Designing a minibinder against a DUF4262 protein

The target is a DUF4262 domain-containing protein from Methylobacteriaceae.

Target sequence: MADRLRREHDNAQRPIGIRSFENEDGRWAHTVGLIDHGMPELMVTGLDRDTGVAVLRKATQDIIDRSGAVDGDVSDRIADRSVMFRALPLERAGRYAMEAANRAPSQFHALQVVWPDGEGHFPWMPGCDPDVARAQAVIADLDPPSAGYAPRPF

Starting minibinder: MRYIKAELSDDYARLIDEDGEVAFFRIVDRAPSDPGIFMLELVDDPENPDYVNYYIIEVDADGNIVDIDRLPQWKDDEAR

This is the structural model for those sequences.
Amino acid sequence: MADRLRREHDNAQRPIGIRSFENEDGRWAHTVGLIDHGMPELMVTGLDRDTGVAVLRKATQDIIDRSGAVDGDVSDRIADRSVMFRALPLERAGRYAMEAANRAPSQFHALQVVWPDGEGHFPWMPGCDPDVARAQAVIADLDPPSAGYAPRPF
Amino acid sequence: MRYIKAELSDDYARLIDEDGEVAFFRIVDRAPSDPGIFMLELVDDPENPDYVNYYIIEVDADGNIVDIDRLPQWKDDEAR
């Protein structure tokens, strides 16, 4: 009991890092340390470094406040438009977030924070700006979520 | 220059190109679910104030390099 409570206190005080990458295939960033809080790591693609960092900071606070997130969850607390958390294939996430995966290999899992185009279309929706869709397929293709999500009129 | 073979130790990798020239890399990380994938940093790479040049390689069981990409990482940030 005491040792478990001390470990939980110590983990709550550890910083959560952000690592940002850019190569000819794209841009991405990921968190390191959310798994110490029992949360999935978060990833974002297709944004410049400063914007990606800002998104991950807000997404980190949001996922902590809600005590987690799962594939298909939507949040309006991270960006101007609602974003969706999407689960990534474990092998693909581990390749793009290797430091995070090695932090806790048996527990590691990741969600991509997916943002819509200027008309509110996510990458899997018909009519999504192809540049927006392409920018968010760096880690993995983003298929439609299991439950139907319909674009909102603008 | 195109690297074709990797000789790996616990902390370092020697990458050998098509002409037999060798470059030395530090092994920074390994993919936990794929034993052939490594993240490397070139030994004596010139420092850049904004990012670190990493490389990610895929190596088969015989040490042949199946894939290699440059992987610049911007200097660290914190979410919290």
């Amino acid at each position: 009991m005491a040792d478990r409570l001390r470990r939980e206190h110590d983990n709550a005080q550890r910083p959560i890092g952000i690592r940002s990458f850019e190569n000819e295939d794209g841009r991405w960033a990921h968190t390191v340390g959310l798994i110490d809080h029992g949360m999935p790591e978060l990833m974002v693609t297709g944004l410049d470094r400063d914007t990606g960092v800002a998104v991950l900071r807000k997404a980190t606070q949001d996922i902590i406040d809600r005590s987690g997130a799962v594939d298909g969850d939507v949040s309006d607390r991270i960006a101007d438009r609602s974003v969706m958390f999407r689960a990534l294939p474990l092998e693909r996430a581990g390749r793009y977030a290797m430091e995070a995966a090695n932090r806790a290999p048996s527990q590691f899992h990741a969600l991509q924070v997916v943002w819509p185009d200027g008309e509110g279309h996510f990458p899997w929706m018909p009519g999504c700006d192809p540049d927006v869709a392409r920018a968010q397929a760096v880690i993995a293709d983003l298929d439609p979520p299991s439950a139907g999500y319909a674009p909102r009129p603008f | 220059m195109r690297y074709i073979k990797a000789e790996l130790s616990d902390d370092y990798a020697r990458l050998i190109d098509e002409d037999g020239e060798v470059a030395f890399f530090r092994i920074v990380d390994r993919a936990p679910s794929d034993p052939g994938i490594f993240m490397l940093e070139l030994v004596d790479d010139p420092e850049n104030p904004d990012y670190v040049n990493y490389y990610i390689i895929e190596v088969d069981a015989d040490g042949n390099i199946v894939d290699i990409d440059r992987l610049p990482q911007w200097k660290d940030d914190e979410a919290r």

Every structure and every effect on binding described here is computed, not measured.

Our first candidate makes two swaps in binder loops, A31K and E78L, and the result is a large predicted loss. Ala31 only grazes the target's Met98, and Glu78 hydrogen-bonds through its backbone to the target's Arg57. The variant has no reliable bound structure, so we cannot tell what the new side chains do.

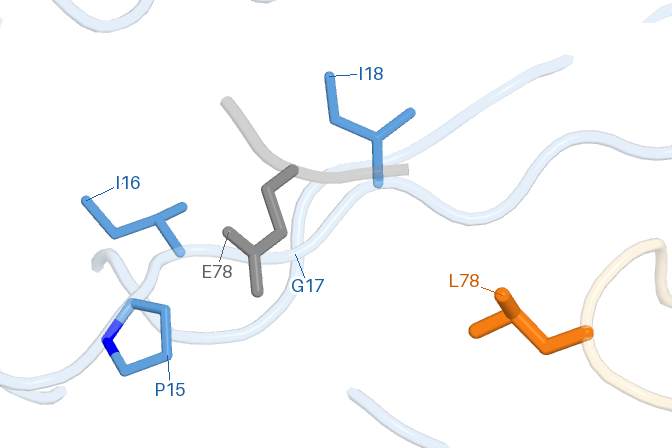
E78L near target Pro15, Ile16 and Ile18, with the old side chain gray, the new one orange and target residues blue, as in every close-up. Each close-up shows one of several predicted models, with close polar atoms joined by dashes; the text counts only contacts that most of the models share.

Back on the starting design, I56V with E78I is predicted to weaken binding. Binder Ile56, in strand 5, rests against target Arg95 and Met98. Valine is a carbon shorter and may fill that space less well, but the binder cannot be placed with confidence, and either swap could be responsible.

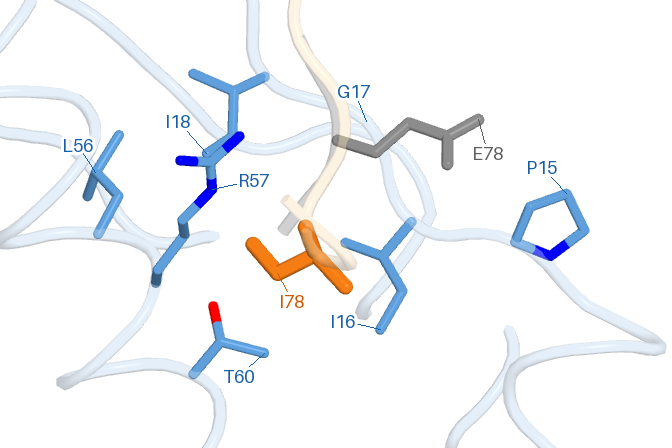
E78I beside target Ile16, Ile18, Arg57 and Thr60.

W74Q, on its own, is predicted to be strongly deleterious. Trp74, in binder strand 6, pairs its backbone with target Ser20 and lies against Ser20 and Arg49. With glutamine, no dependable complex emerges. Glutamine could make the same backbone bond, so I infer that the broad aromatic ring is what matters.

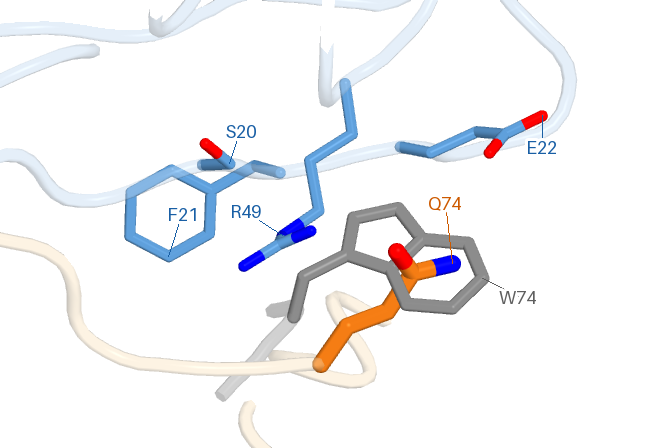
W74Q among target Ser20, Phe21, Glu22 and Arg49.

Another single swap, A31V, is expected to reduce affinity sharply, and it leaves the binding mode uncertain. The slight touch between binder Ala31 and target Met98 hardly explains this. Perhaps the loop cannot accommodate anything larger, which would also fit the earlier lysine.

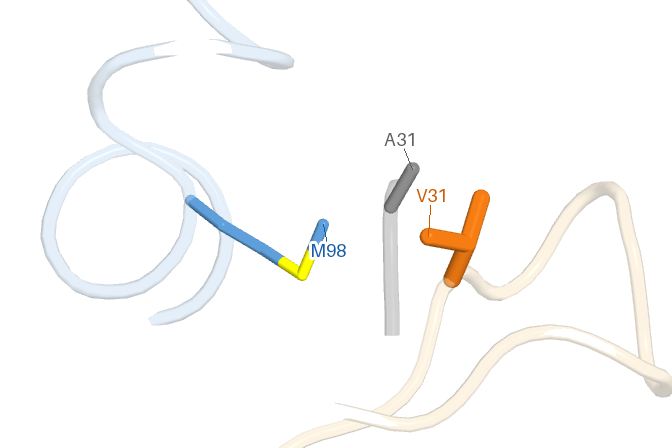
A31V next to target Met98.

Now we try R30M with D76L and get a large predicted loss, with no trustworthy structure. Binder Arg30, in strand 3, bonds to target Asn102 through its backbone, while Asp76, in the tail, forms a salt bridge with target Arg19. Leucine cannot keep that charge pair, though we cannot separate its effect from the methionine's.

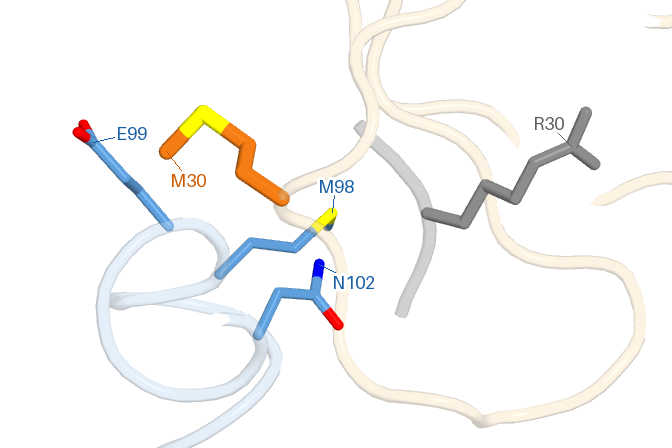
R30M near target Met98, Glu99 and Asn102.

L71W and Q73E, both in binder strand 6, are predicted to weaken binding greatly. Leu71 nestles against the target's Phe21 and Trp28, and Gln73 lies along Arg19 and Phe21. Tryptophan may be too bulky for that aromatic patch, but without a settled bound structure this is a guess.

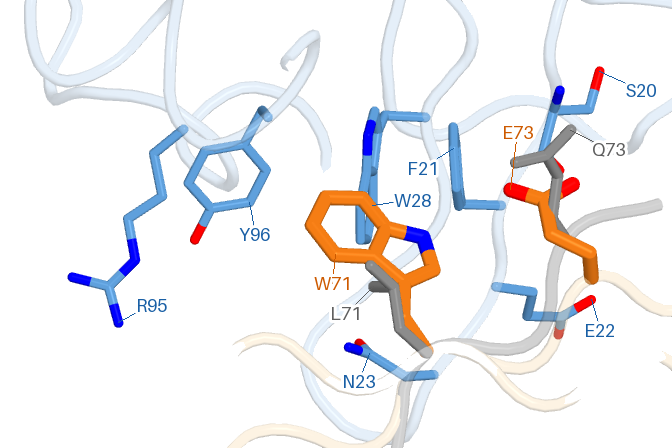
L71W and Q73E with target Phe21, Glu22, Asn23 and Trp28.

The next candidate, D67R with D77S, is predicted to be highly deleterious. Binder Asp67 forms a salt bridge with target Arg95, and Asp77 forms one with Arg49. No convincing complex remains. Chemically, both charge pairs are removed, and one acid becomes an arginine that could repel its former partner.

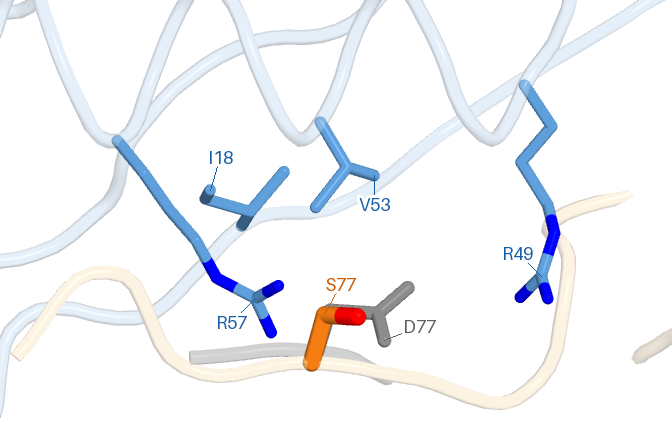
D77S near target Ile18, Arg49, Val53 and Arg57.

Combining D76P and D77N in the binder's tail gives a large predicted loss and an unresolved binding mode. The two aspartates pair with target Arg19 and Arg49, and Asp77 also makes a backbone bond to Ile18. Both charges disappear, and proline may additionally restrict the tail's path.

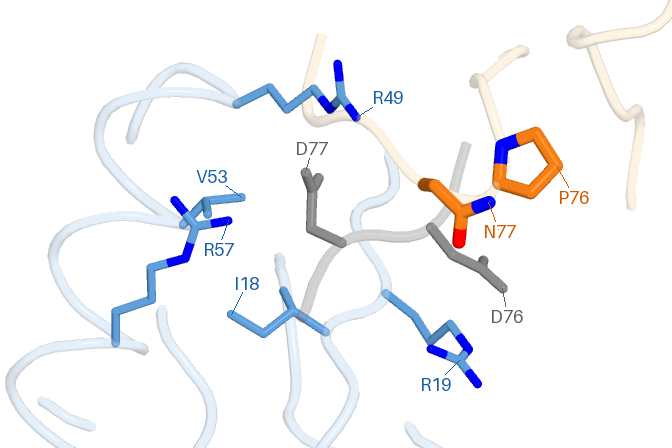
D76P and D77N with target Ile18, Arg19 and Arg49.

D29A with A31K is expected to reduce affinity substantially, again with no reliable complex. Binder Asp29, in strand 3, touches target Met98 and hydrogen-bonds to Asn102, a bond alanine's side chain cannot make. Yet every enlargement of Ala31 so far has accompanied a predicted loss, so the lysine is also suspect.

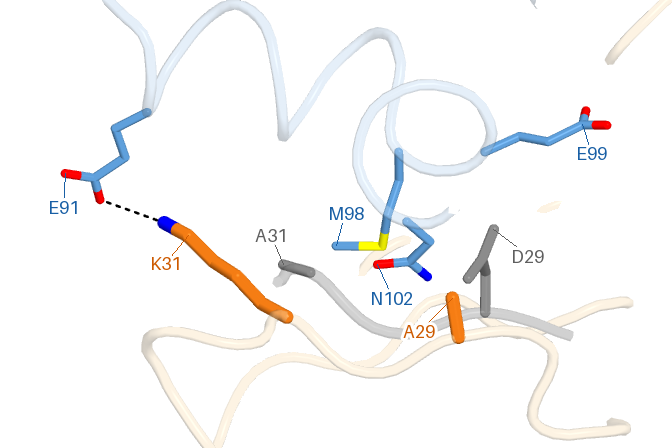
D29A and A31K near target Met98, Glu99 and Asn102.

Next come I37L and A79D, and we see a large predicted gain. In binder strand 4, Ile37 scarcely reaches target Arg95 and Met98, whereas leucine, branching farther from the backbone, settles onto Met98. Binder Pro32 also picks up target Pro105.

Meanwhile, the tail loosens. Ala79 had a backbone bond to target Ile16 and touched Ile16, Ile18, Arg57 and Thr60, but Asp79 has no lasting partner. Binder Asp76 stops packing against Arg19, and Asp77 lets go of Ile18 and Val53. A better fit at Met98 is a plausible explanation, though neither swap is tested alone. We carry both forward as the best design so far.

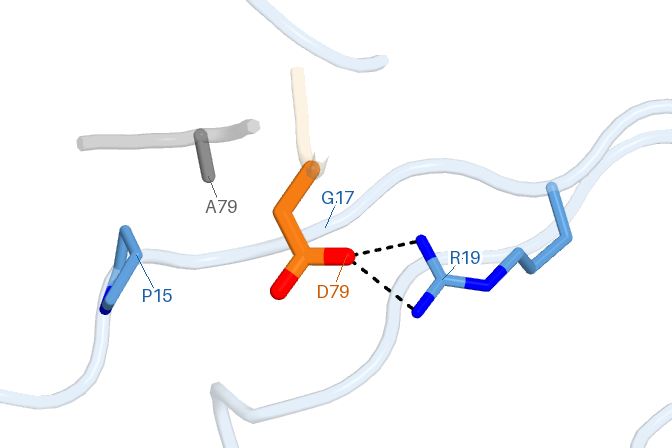
A79D near target Pro15, Gly17 and Arg19.

On that design, P32L with D79N is predicted to weaken binding severely. Binder Leu32 keeps proline's contact with target Pro105, touches Asn102 and bonds to it through the backbone, while Asn79 just brushes Ile18. Binder Lys75 loses its backbone bond to target Arg49. These contacts do not readily explain so large a drop; the loop may need proline's rigidity.

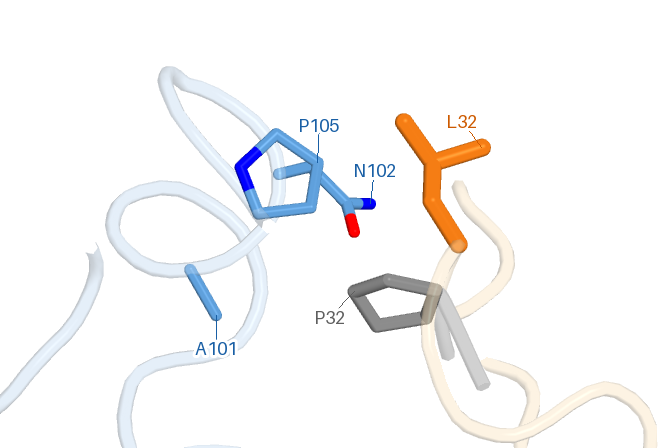
P32L against target Ala101, Asn102 and Pro105.

L71I alone is predicted to be beneficial and joins the best design so far. Isoleucine meets the same target rings as leucine, Phe21 and Trp28, and binder Trp74 gains contact with target Glu22. Isoleucine branches close to the backbone and favors strands, so it may steady strand 6 while keeping a suitable hydrophobic size.

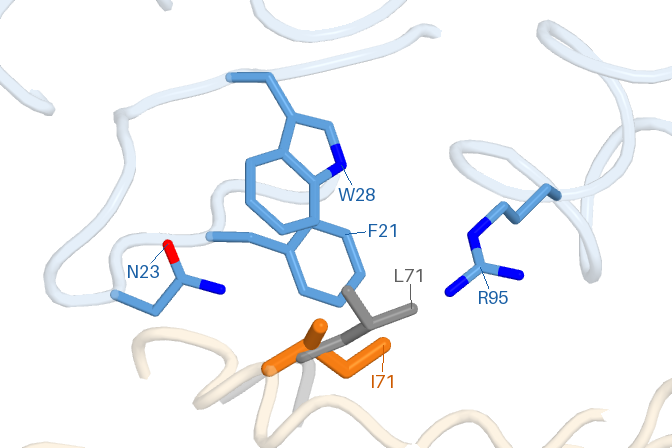
L71I beside target Phe21, Asn23, Trp28 and Arg95.

From there, I71G with W74K brings a large predicted loss, and the binder has no well-defined placement. Glycine removes the side chain covering target Phe21 and Trp28. Lysine replaces the ring that lay against Ser20, Phe21, Glu22 and Arg49, and could put a positive charge near that arginine. This agrees with W74Q, although glycine may contribute too.

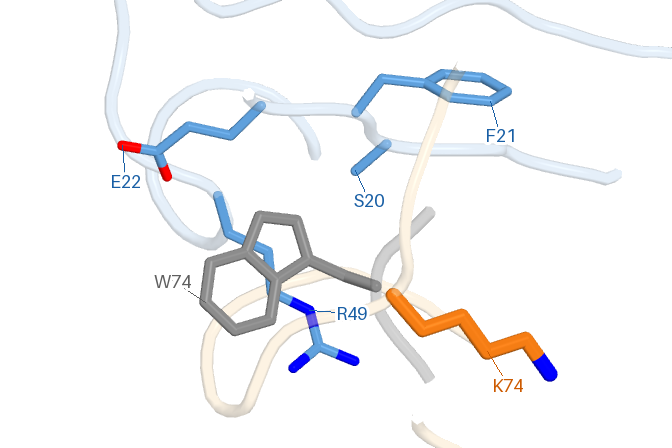
W74K among target Ser20, Phe21, Glu22 and Arg49.

Pairing P32L with Q73R is predicted to be strongly deleterious. Binder Leu32 again bonds to target Asn102 and touches Asn102 and Pro105, but misses proline's contact with Ala101. Arg73 keeps glutamine's partners, Arg19 and Phe21, though it sets one arginine beside another, and binder Trp74 slips off Phe21 and Glu22. The recurrence of P32L casts suspicion on it without isolating it.

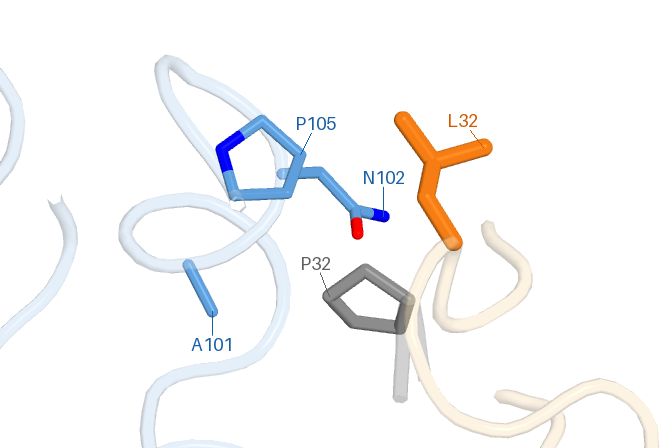
P32L with target Ala101, Asn102 and Pro105.

D29H with P72K is expected to enhance affinity, and both swaps enter the best design so far. Binder His29 gives up aspartate's hydrogen bond to target Asn102 but lies against Met98 and Glu99, where shedding a negative charge may help. Lys72 keeps the backbone bond to target Glu22 while losing proline's packing on Glu22 and Asn23; lysine may simply suit a strand better.

Nearby, binder Ala31 settles on Met98. Binder Asp69 leaves both its salt bridge with target Arg95 and its unfavorable neighbor Asp25, and bonds to Asn23, which binder Arg70 releases. The credit cannot be divided between the swaps.

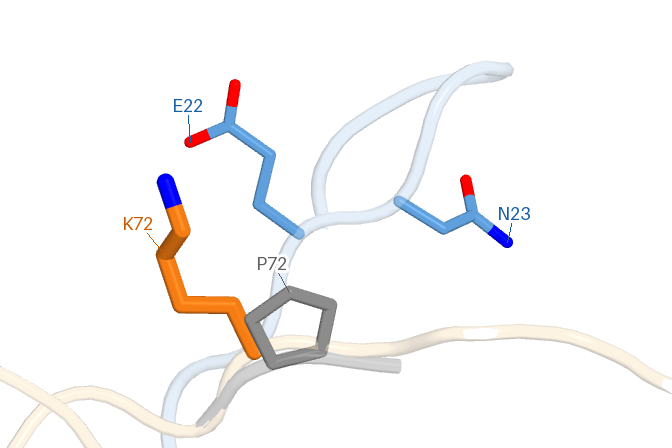
P72K next to target Glu22 and Asn23.

P32I with F38P gives a predicted loss against that design. Binder Ile32 touches the same target residues as proline: Ala101, Asn102 and Pro105. Phe38 hardly reached Met98, and Pro38 makes no consistent contact. Binder Ala31 comes off Met98, although Asp77 regains its salt bridge to Arg49. Proline lacks a backbone hydrogen and may disturb strand 4, but replacing Pro32 could also be costly.

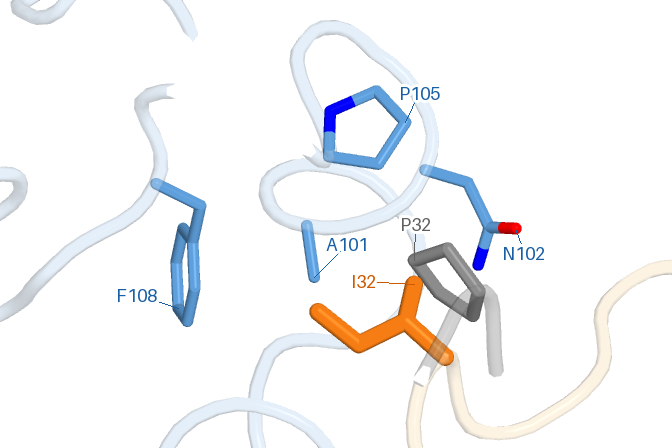
P32I near target Ala101, Asn102, Pro105 and Phe108.

The best design overall therefore carries D29H, I37L, L71I, P72K and A79D. It shows a large predicted gain over the start, and its interface is modelled with confidence.

Final minibinder: MRYIKAELSDDYARLIDEDGEVAFFRIVHRAPSDPGLFMLELVDDPENPDYVNYYIIEVDADGNIVDIDRIKQWKDDEDR

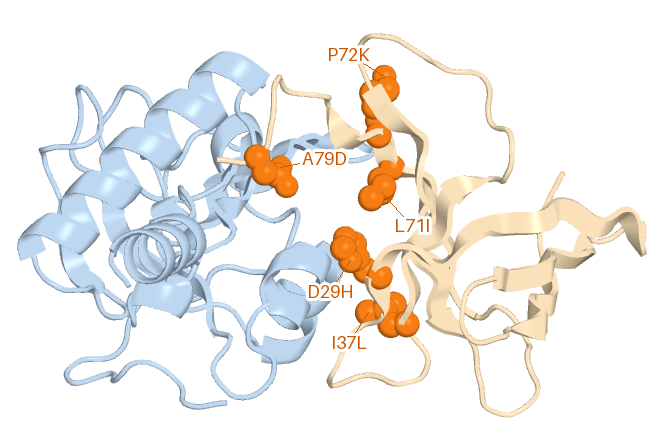
The final complex, with the target pale blue, the binder pale orange and side chains that differ from the start as orange spheres.

So what does this target want? The predictions favor a binder that holds two surfaces. One is the target strand from Ser20 to Asn23, together with nearby Trp28. Binder positions 72 and 74 pair with its backbone, and Asp69 bonds to Asn23. Here the favored side chains are a medium-sized, branched hydrophobic residue at 71, neutral glutamine at 73 and, with direct support from a single swap, tryptophan at 74.

The other surface is the helix bearing target Arg95, Met98 and Asn102. The favored design surrounds Met98 with His29, a small Ala31, Leu37 and Met39. It meets Arg95 with Ile56 and acidic Asp67, bonds to Asn102 through the backbone of Arg30, and lays Pro32 against Ala101, Asn102 and Pro105. The binder's tail appears less essential, since it loses its early contacts along the way.

The predictions argue most directly against enlarging Ala31 or putting a polar side chain in place of Trp74. On evidence from paired swaps only, they also disfavor replacing Pro32, making position 71 very large or very small, charging position 73, reversing the charge at 67 and putting proline into strand 4.